Client: My target is a MerR family transcriptional regulator from Acetobacteraceae, possibly just one domain of it: MTDIQALSRSLGLAEAEIHRWVELRWLRPGGAPGGWVFQEMDVARVRLIVELRSLELDEEAMPVVLSLLDQLHATRRQLRLLQQAVEETAPEAVSARLRGLLAAED

My starting design is an 89-residue minibinder: DEMVKLLEKIIKQLIKSAEKKIKKAEKAAESSESSASSEEKSEIYRSQLGDLYYLLEILNNPEEYTEEKIEEVEIKILRIIIELIEASN

A model of the two together, with the target as the first chain:
Amino acid sequence: MTDIQALSRSLGLAEAEIHRWVELRWLRPGGAPGGWVFQEMDVARVRLIVELRSLELDEEAMPVVLSLLDQLHATRRQLRLLQQAVEETAPEAVSARLRGLLAAED
Amino acid sequence: DEMVKLLEKIIKQLIKSAEKKIKKAEKAAESSESSASSEEKSEIYRSQLGDLYYLLEILNNPEEYTEEKIEEVEIKILRIIIELIEASN
Repeated sequence: MTDIQALSRSLGLAEAEIHRWVELRWLRPGGAPGGWVFQEMDVARVRLIVELRSLELDEEAMPVVLSLLDQLHATRRQLRLLQQAVEETAPEAVSARLRGLLAAED
Repeated sequence: DEMVKLLEKIIKQLIKSAEKKIKKAEKAAESSESSASSEEKSEIYRSQLGDLYYLLEILNNPEEYTEEKIEEVEIKILRIIIELIEASN
């Protein structure tokens, strides 16, 4: 976990820029204004936003791409939970087949 | 309908970005230093550019706007974005 000052220093980004991204809902850290807490997931999202800006995506495009990525991550997590449930209850041959299919999707 | 307009905008922005990356890679390949890596990047970017134009053509054909087809375009856009970022690094 880290705060905005440490994140700004670590990534070479102005605090105002990170603050703006929270206001735009591109970032959703824990805590409250003046005391936001950035977890490893939030730091990874900041790095992603920097990379997406290098592709010249504008402020209208950015939330769309982030939303699509969030949907993809949610779907992948649901598939992993399903795989785990199947492995706990299904024969090994079925579990191995499912693991193979899910790995190909990655 | 609003989503399709945003997807078109995203594709056009990625096309512009890919074109800039192609120019940069081809200019680097003309130097006397290692040109093999720059030429490989240029080929990757050109492949992605072709894919982007194909996706744009799909969106220009409104008779094919099924939810399934739009989701397919969305997934392919994300794949292209990831590949462009990886090739740049």

How does it sit on the target?

Consultant: Structures and changes in binding here all come from computer prediction, with nothing measured at the bench. The binder uses helices 1 and 3. Its L6, I10, L14, S17, E74, L78, I81, L84 and I85 cover a largely hydrophobic patch that includes the target's L55, L57, A61, V64, V65, L68, L69 and L72. Along an acidic target loop, binder K9 forms salt bridges with D58 and E60, binder Q13 hydrogen bonds to D58, and binder K20 pairs with E56. Each trial edits the best binder so far, the parent sequence.

Client: Do Q13V, S17F and N89H compromise predicted binding relative to the parent sequence?

Consultant: Yes, severely, and no reliable pose emerges. Valine cannot make Q13's hydrogen bonds to target D58, and phenylalanine may crowd target L55, where the small S17 rests. N89, in a loop, only grazes target E51. The edits' effects cannot be separated.

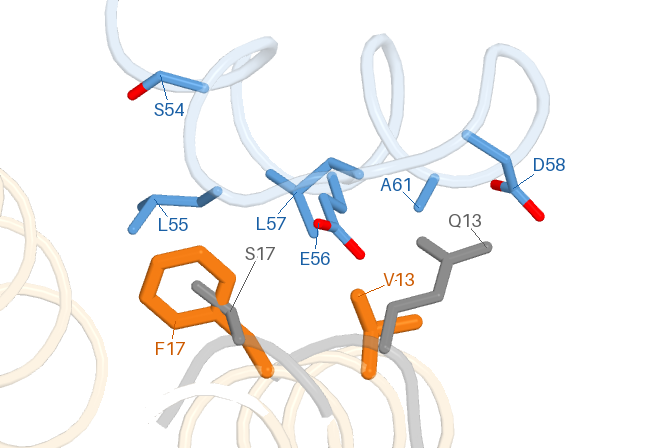
Q13V and S17F near target L55, L57 and D58, with old side chains gray, new ones orange and target residues blue. Only one of the repeated predictions is pictured each time, with dashes for its possible hydrogen bonds; a bond that most other predictions lack is treated as absent in the text.

Client: Is predicted binding better after K20R and I85K, or not?

Consultant: Not. It's far worse, with no dependable pose. Arginine keeps the charge that K20 offers target E56, so I suspect helix 3 more: lysine puts a charge where I85 lies against target E51 and the nonpolar L55.

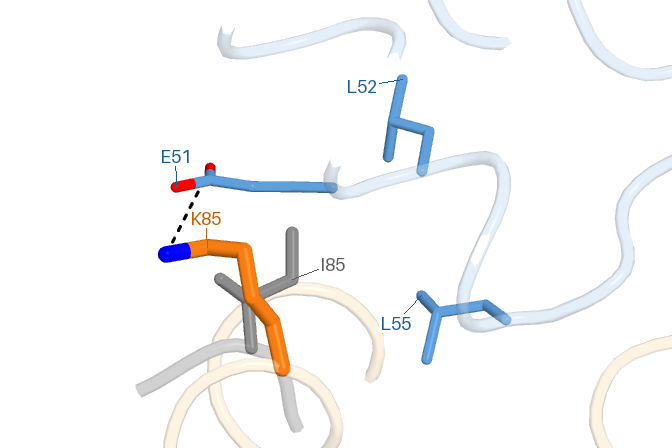
I85K beside target E51, L52 and L55.

Client: Could you describe briefly how the K9R, I82D variant fares against the parent sequence?

Consultant: It fares better in the prediction and becomes the parent sequence. R9 keeps the salt bridges to target D58 and E60 and also lies against E60, which binder L6 stops touching. Arginine's broad charged group may suit the paired carboxylates. Position 82 has no lasting target contact either way, but I82D could still contribute.

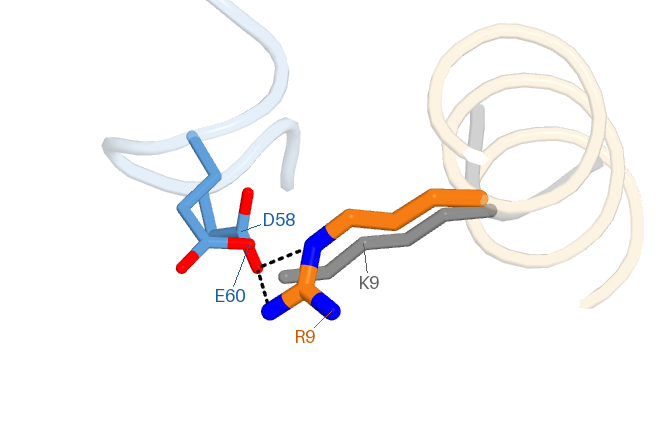
K9R beside target D58 and E60.

Client: Do R9H, Q13A and L14V compromise modelled binding?

Consultant: Yes, greatly, leaving the pose uncertain. Mostly neutral histidine is a poor substitute in R9's salt bridges, alanine cannot make Q13's hydrogen bonds to target D58, and valine has less reach than L14 toward target L55 and L57. Any could matter.

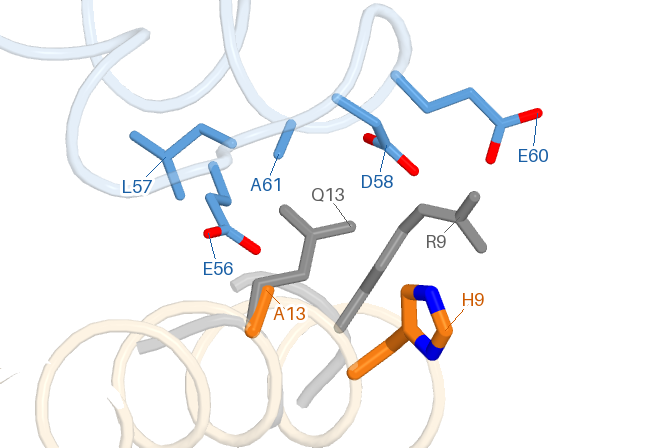
Q13A and R9H laid onto the earlier design's pose, near target L57, D58 and E60.

Client: Is binding expected to be better after L7A and K21R?

Consultant: No, far worse. Binder L7 only brushes target L68, and A7 has no stable contact. R21 trades lysine's faint touch on target L55 for hydrogen bonds to target S54, while binder K20 stops resting against target E56. These small shifts don't explain such a drop.

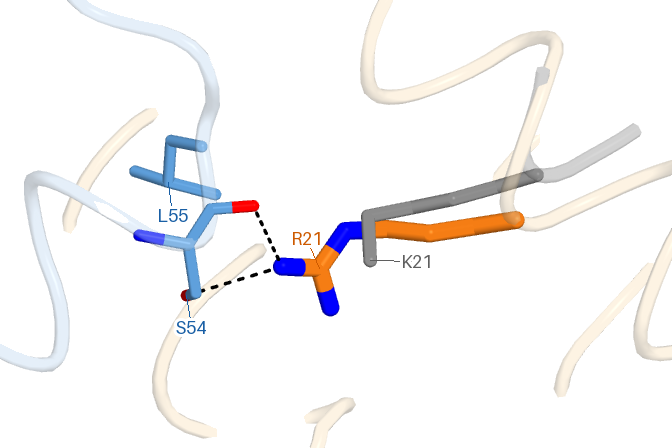
K21R beside target S54 and L55.

Client: How does the variant with R9E, K21M and E74A fare?

Consultant: Far worse in the model, which cannot place it reliably. Glutamate at 9 would face the target's acidic D58 and E60, plausibly turning attraction into repulsion. Alanine also removes most of the side chain that E74 lays on target L68, while K21 has little contact to lose.

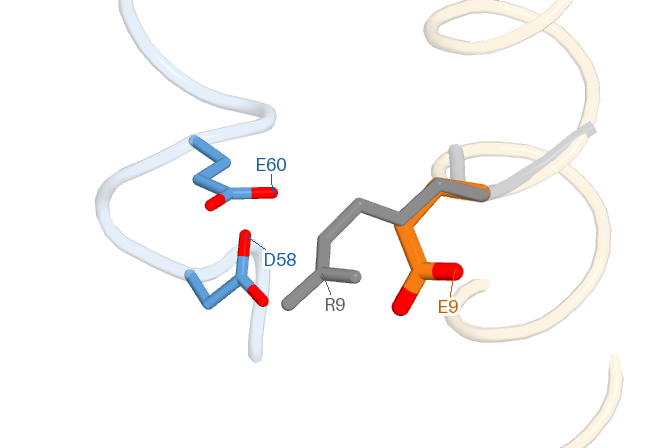
R9E laid onto the earlier design's pose, beside target D58 and E60.

Client: Do R9F, L14E and I85V compromise predicted binding?

Consultant: Yes, heavily, and no clear pose remains. Phenylalanine cannot form R9's salt bridges, glutamate brings a charge to L14's place against target L55 and L57, and valine trims I85, which covers target E51 and L55. Each is a possible cause.

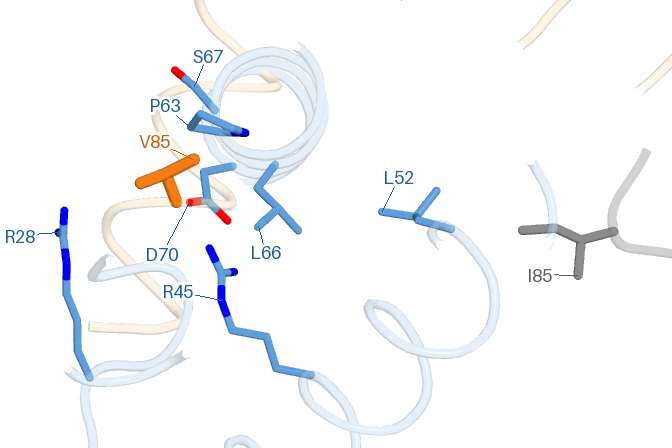
I85V laid onto the earlier design's pose, with target residues including L52, P63 and L66.

Client: Is modelled binding better after R9N and E74L, or not?

Consultant: Not. It's much worse, without a trustworthy pose. Leucine seems a reasonable partner for target L68, which E74 touches, so the likelier cost is asparagine, short and uncharged, facing target D58 and E60.

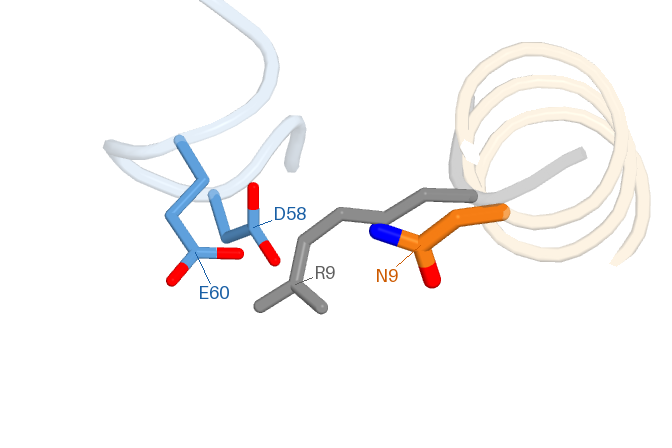
R9N beside target D58 and E60.

Client: How does the R9A, I10V variant fare?

Consultant: It's predicted to fare worse. A9 has no sustained target contact, so the salt bridges are gone. V10 still nestles against target A61, V64 and V65, as isoleucine does, which points toward the missing arginine.

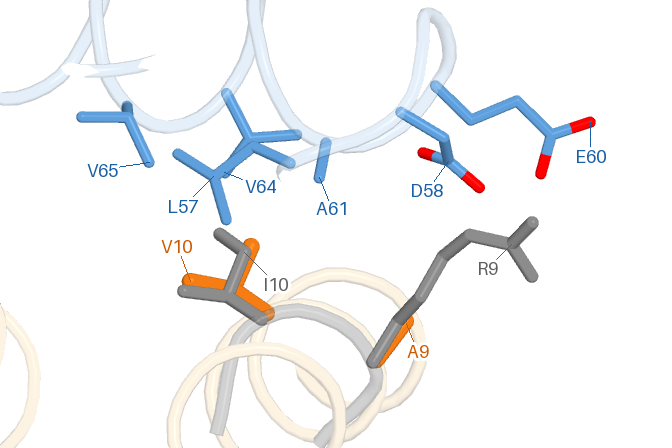
I10V and R9A near target D58, E60, A61, V64 and V65.

Client: Do L14M and I85M compromise expected binding?

Consultant: Yes, badly, and the pose becomes unreliable. Binder L14 and I85 both contact target L55. Methionine is also hydrophobic, but unbranched and more flexible, so shape may matter here as well as greasiness.

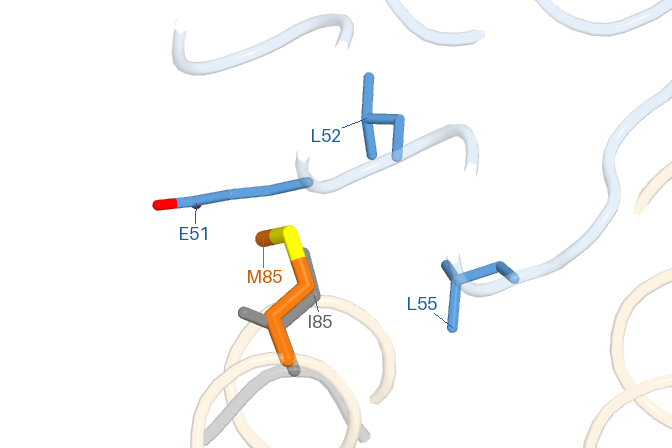
I85M beside target E51, L52 and L55.

Client: Is predicted binding better after I10V, Q13N and S17G, or not?

Consultant: Better, yes, and all three carry forward into the parent sequence. V10 keeps isoleucine's partners. N13 gives up the hydrogen bond to target D58's side chain, keeps the one to its backbone, and lies against target E56 and L57. G17 only skims target L55, where serine sat against it.

Elsewhere, binder R9, K16 and K21 gain packing on target D58, E56 and L55 respectively, while binder I81 leaves L55. Smaller side chains may let helix 1 settle closer, though no single edit can be credited.

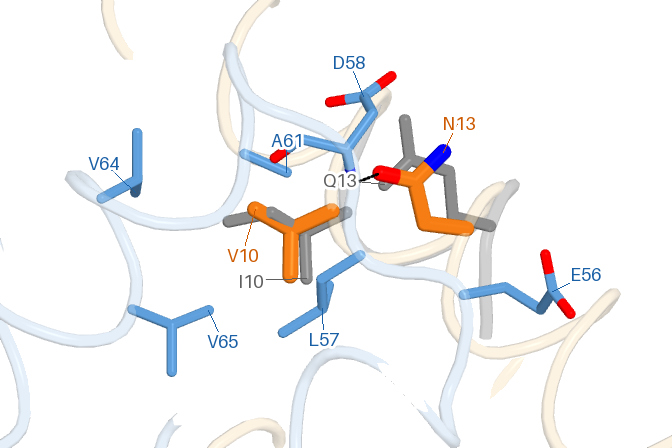
Q13N and I10V near target E56, L57, D58, A61, V64 and V65.

Client: How does the L78Q, I85D variant compare with the parent sequence?

Consultant: It fares far worse in the prediction, with no convincing pose. Glutamine puts a polar group where L78 meets the target's L68, L69 and L72. Aspartate puts a negative charge where I85 touches target E51. Both look like mismatches.

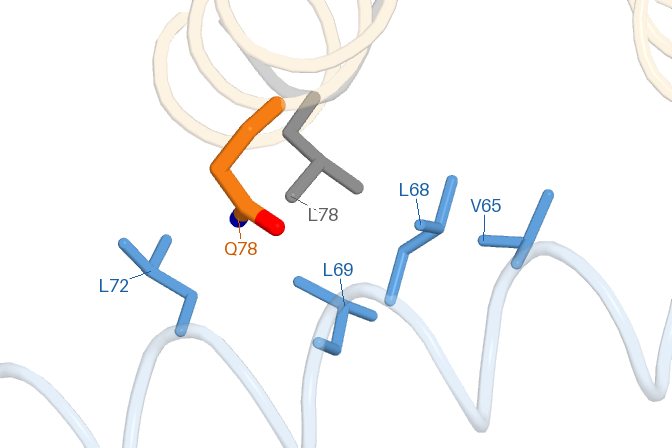
L78Q laid onto the earlier design's pose, beside target L68, L69 and L72.

Client: Do K16N, L84V and I85L compromise modelled binding?

Consultant: Yes, sharply. V84 and L85 still touch target L55 and E51 respectively, and binder I81 regains L55. But N16 hardly reaches target E56, binder N13 loses it, and binder K21 loses target L55. Helix 1 may be loosening its hold.

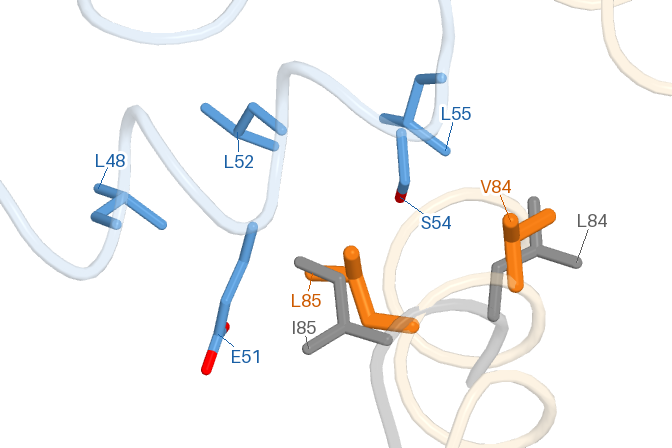
I85L and L84V near target E51, S54 and L55.

Client: Is binding expected to be better after K21F and E74M?

Consultant: No, it's worse. F21 still meets target L55 and M74 still meets target L68, while binder K20 gains a hydrogen bond to the backbone of target S54. The contacts don't account for the decline.

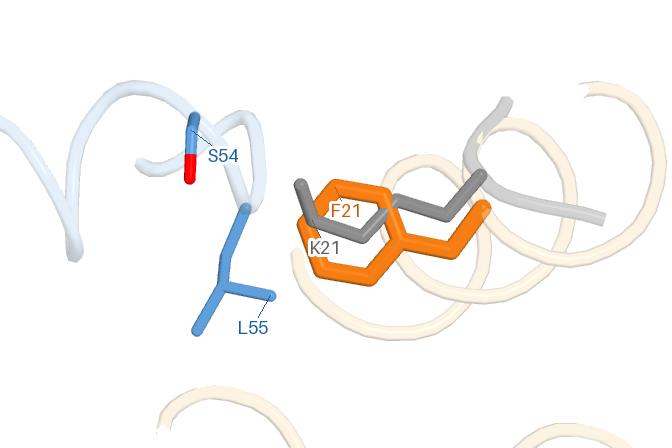
K21F beside target S54 and L55.

Client: How does the variant with K21F, L78V and I85Y fare?

Consultant: Far worse, by prediction. F21 stays on target L55 and V78 reaches the same leucines as L78, but Y85 moves from target E51 to L48. The ring may fit poorly, or the shorter valine may pack less snugly.

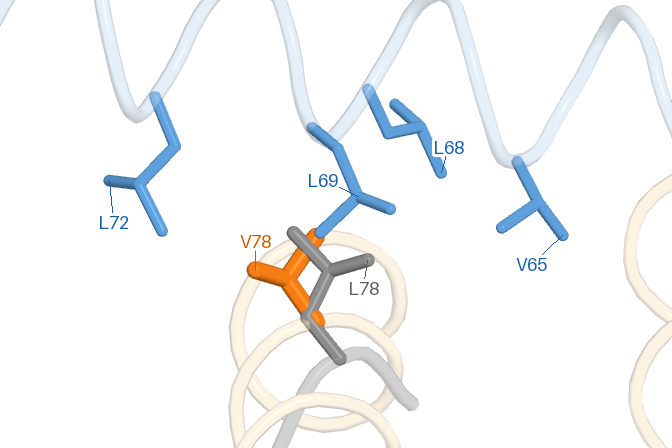
L78V beside target V65, L68, L69 and L72.

Client: Do N13Y, K21S and I85F compromise predicted binding?

Consultant: Yes, drastically, with no credible pose. Tyrosine is probably too bulky for N13's place by the backbone of target D58. Serine shortens K21's reach toward target L55, and phenylalanine puts a large ring beside target E51.

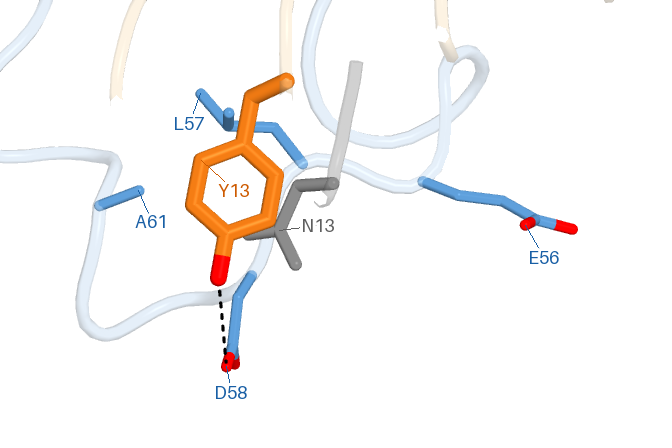
N13Y beside target E56, L57 and D58.

Client: Is modelled binding better after N13Q and K21R, or not?

Consultant: Not. It's far worse, although Q13 regains its hydrogen bond to target D58's side chain and R21 adds one to target S54 while still touching L55. Q13 leaves target E56, and binder R9 stops packing on target D58. Glutamine served in earlier parents, whereas both K21R variants drop steeply, so I suspect that edit without proof.

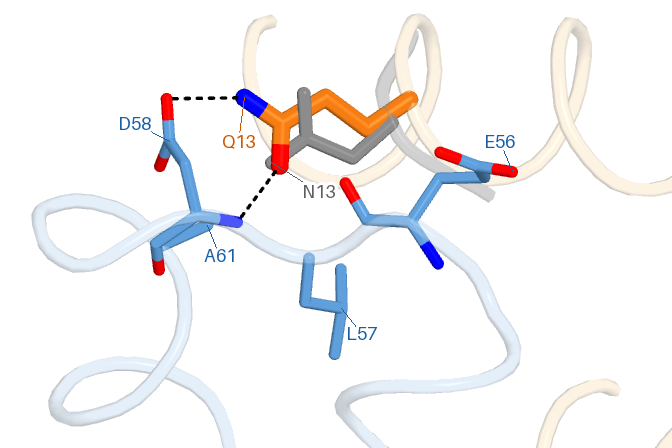
N13Q beside target E56, L57 and D58.

Client: Could you describe how the E74K, L84M variant fares?

Consultant: About equally in the model, so the parent sequence stays. K74 rests on target L68 and M84 on target L55, as before, though binder R9 loses its packing on target D58. Position 74 may touch leucine through its carbon chain, which either charge allows.

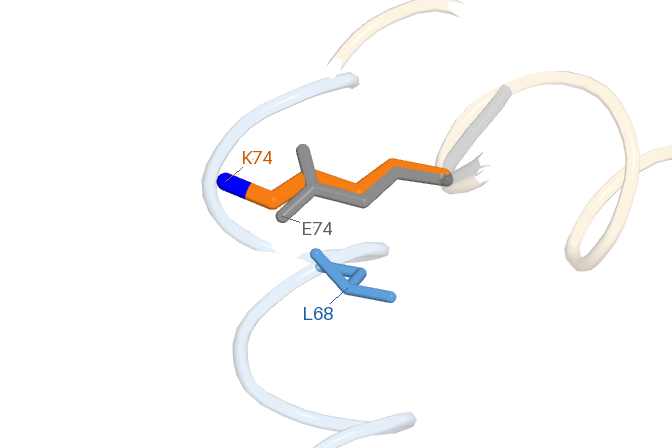
E74K beside target L68.

Client: Do L14V, I81F and I85N compromise expected binding?

Consultant: Yes, severely, and the pose is unresolved. Valine may leave a gap by target L55 and L57, phenylalanine may crowd I81's partner, target V65, and asparagine replaces I85's nonpolar bulk against target E51.

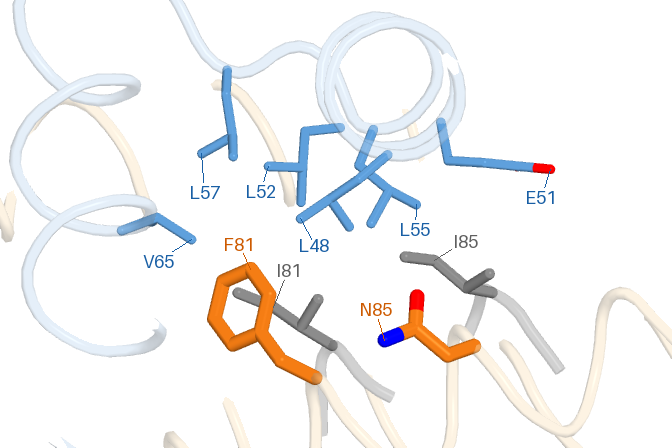
I85N and I81F laid onto the earlier design's pose, near target E51, L55 and V65.

Client: Which design is best overall?

Consultant: The one carrying K9R, I10V, Q13N, S17G and I82D, predicted to bind far better than the start, with a confidently modelled interface: DEMVKLLERVIKNLIKGAEKKIKKAEKAAESSESSASSEEKSEIYRSQLGDLYYLLEILNNPEEYTEEKIEEVEIKILRIIDELIEASN

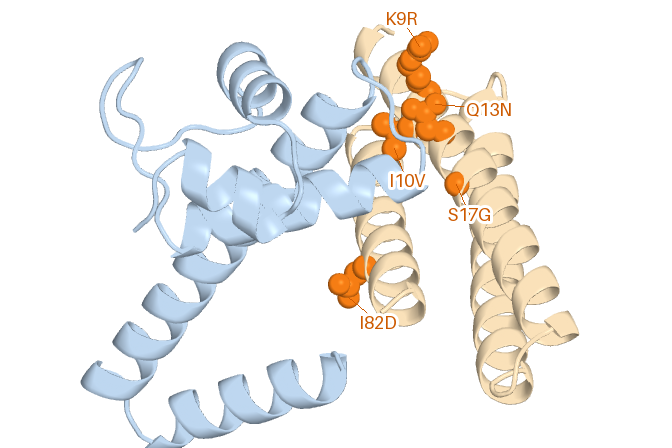
The whole final complex, target pale blue and binder pale orange, with side chains that differ from the start as orange spheres.

Client: So what does this target want from a binder?

Consultant: The predictions favor positive charge along the target's acidic loop: binder R9 facing D58 and E60, with K16 and K20 beside E56. They favor compact side chains nearby on helix 1, with V10 against target A61, V64 and V65, N13 bonding to the backbone of target D58, and G17.

They also favor branched hydrophobic residues: binder L14 on target L55 and L57, L78 on the target's L68, L69 and L72, I81 on target V65, and I85 against target E51. Binder positions 74 and 84 appear to tolerate lysine and methionine respectively.

The predictions argue against a neutral or acidic residue at binder position 9, rings at 13 or 17, and polar groups at 14 or 78. Every variant replacing L14, K21 or I85 also falls behind, even with conservative substitutions. Since edits always come in groups, those warnings are inferences, but the predictions favor leaving these three residues alone.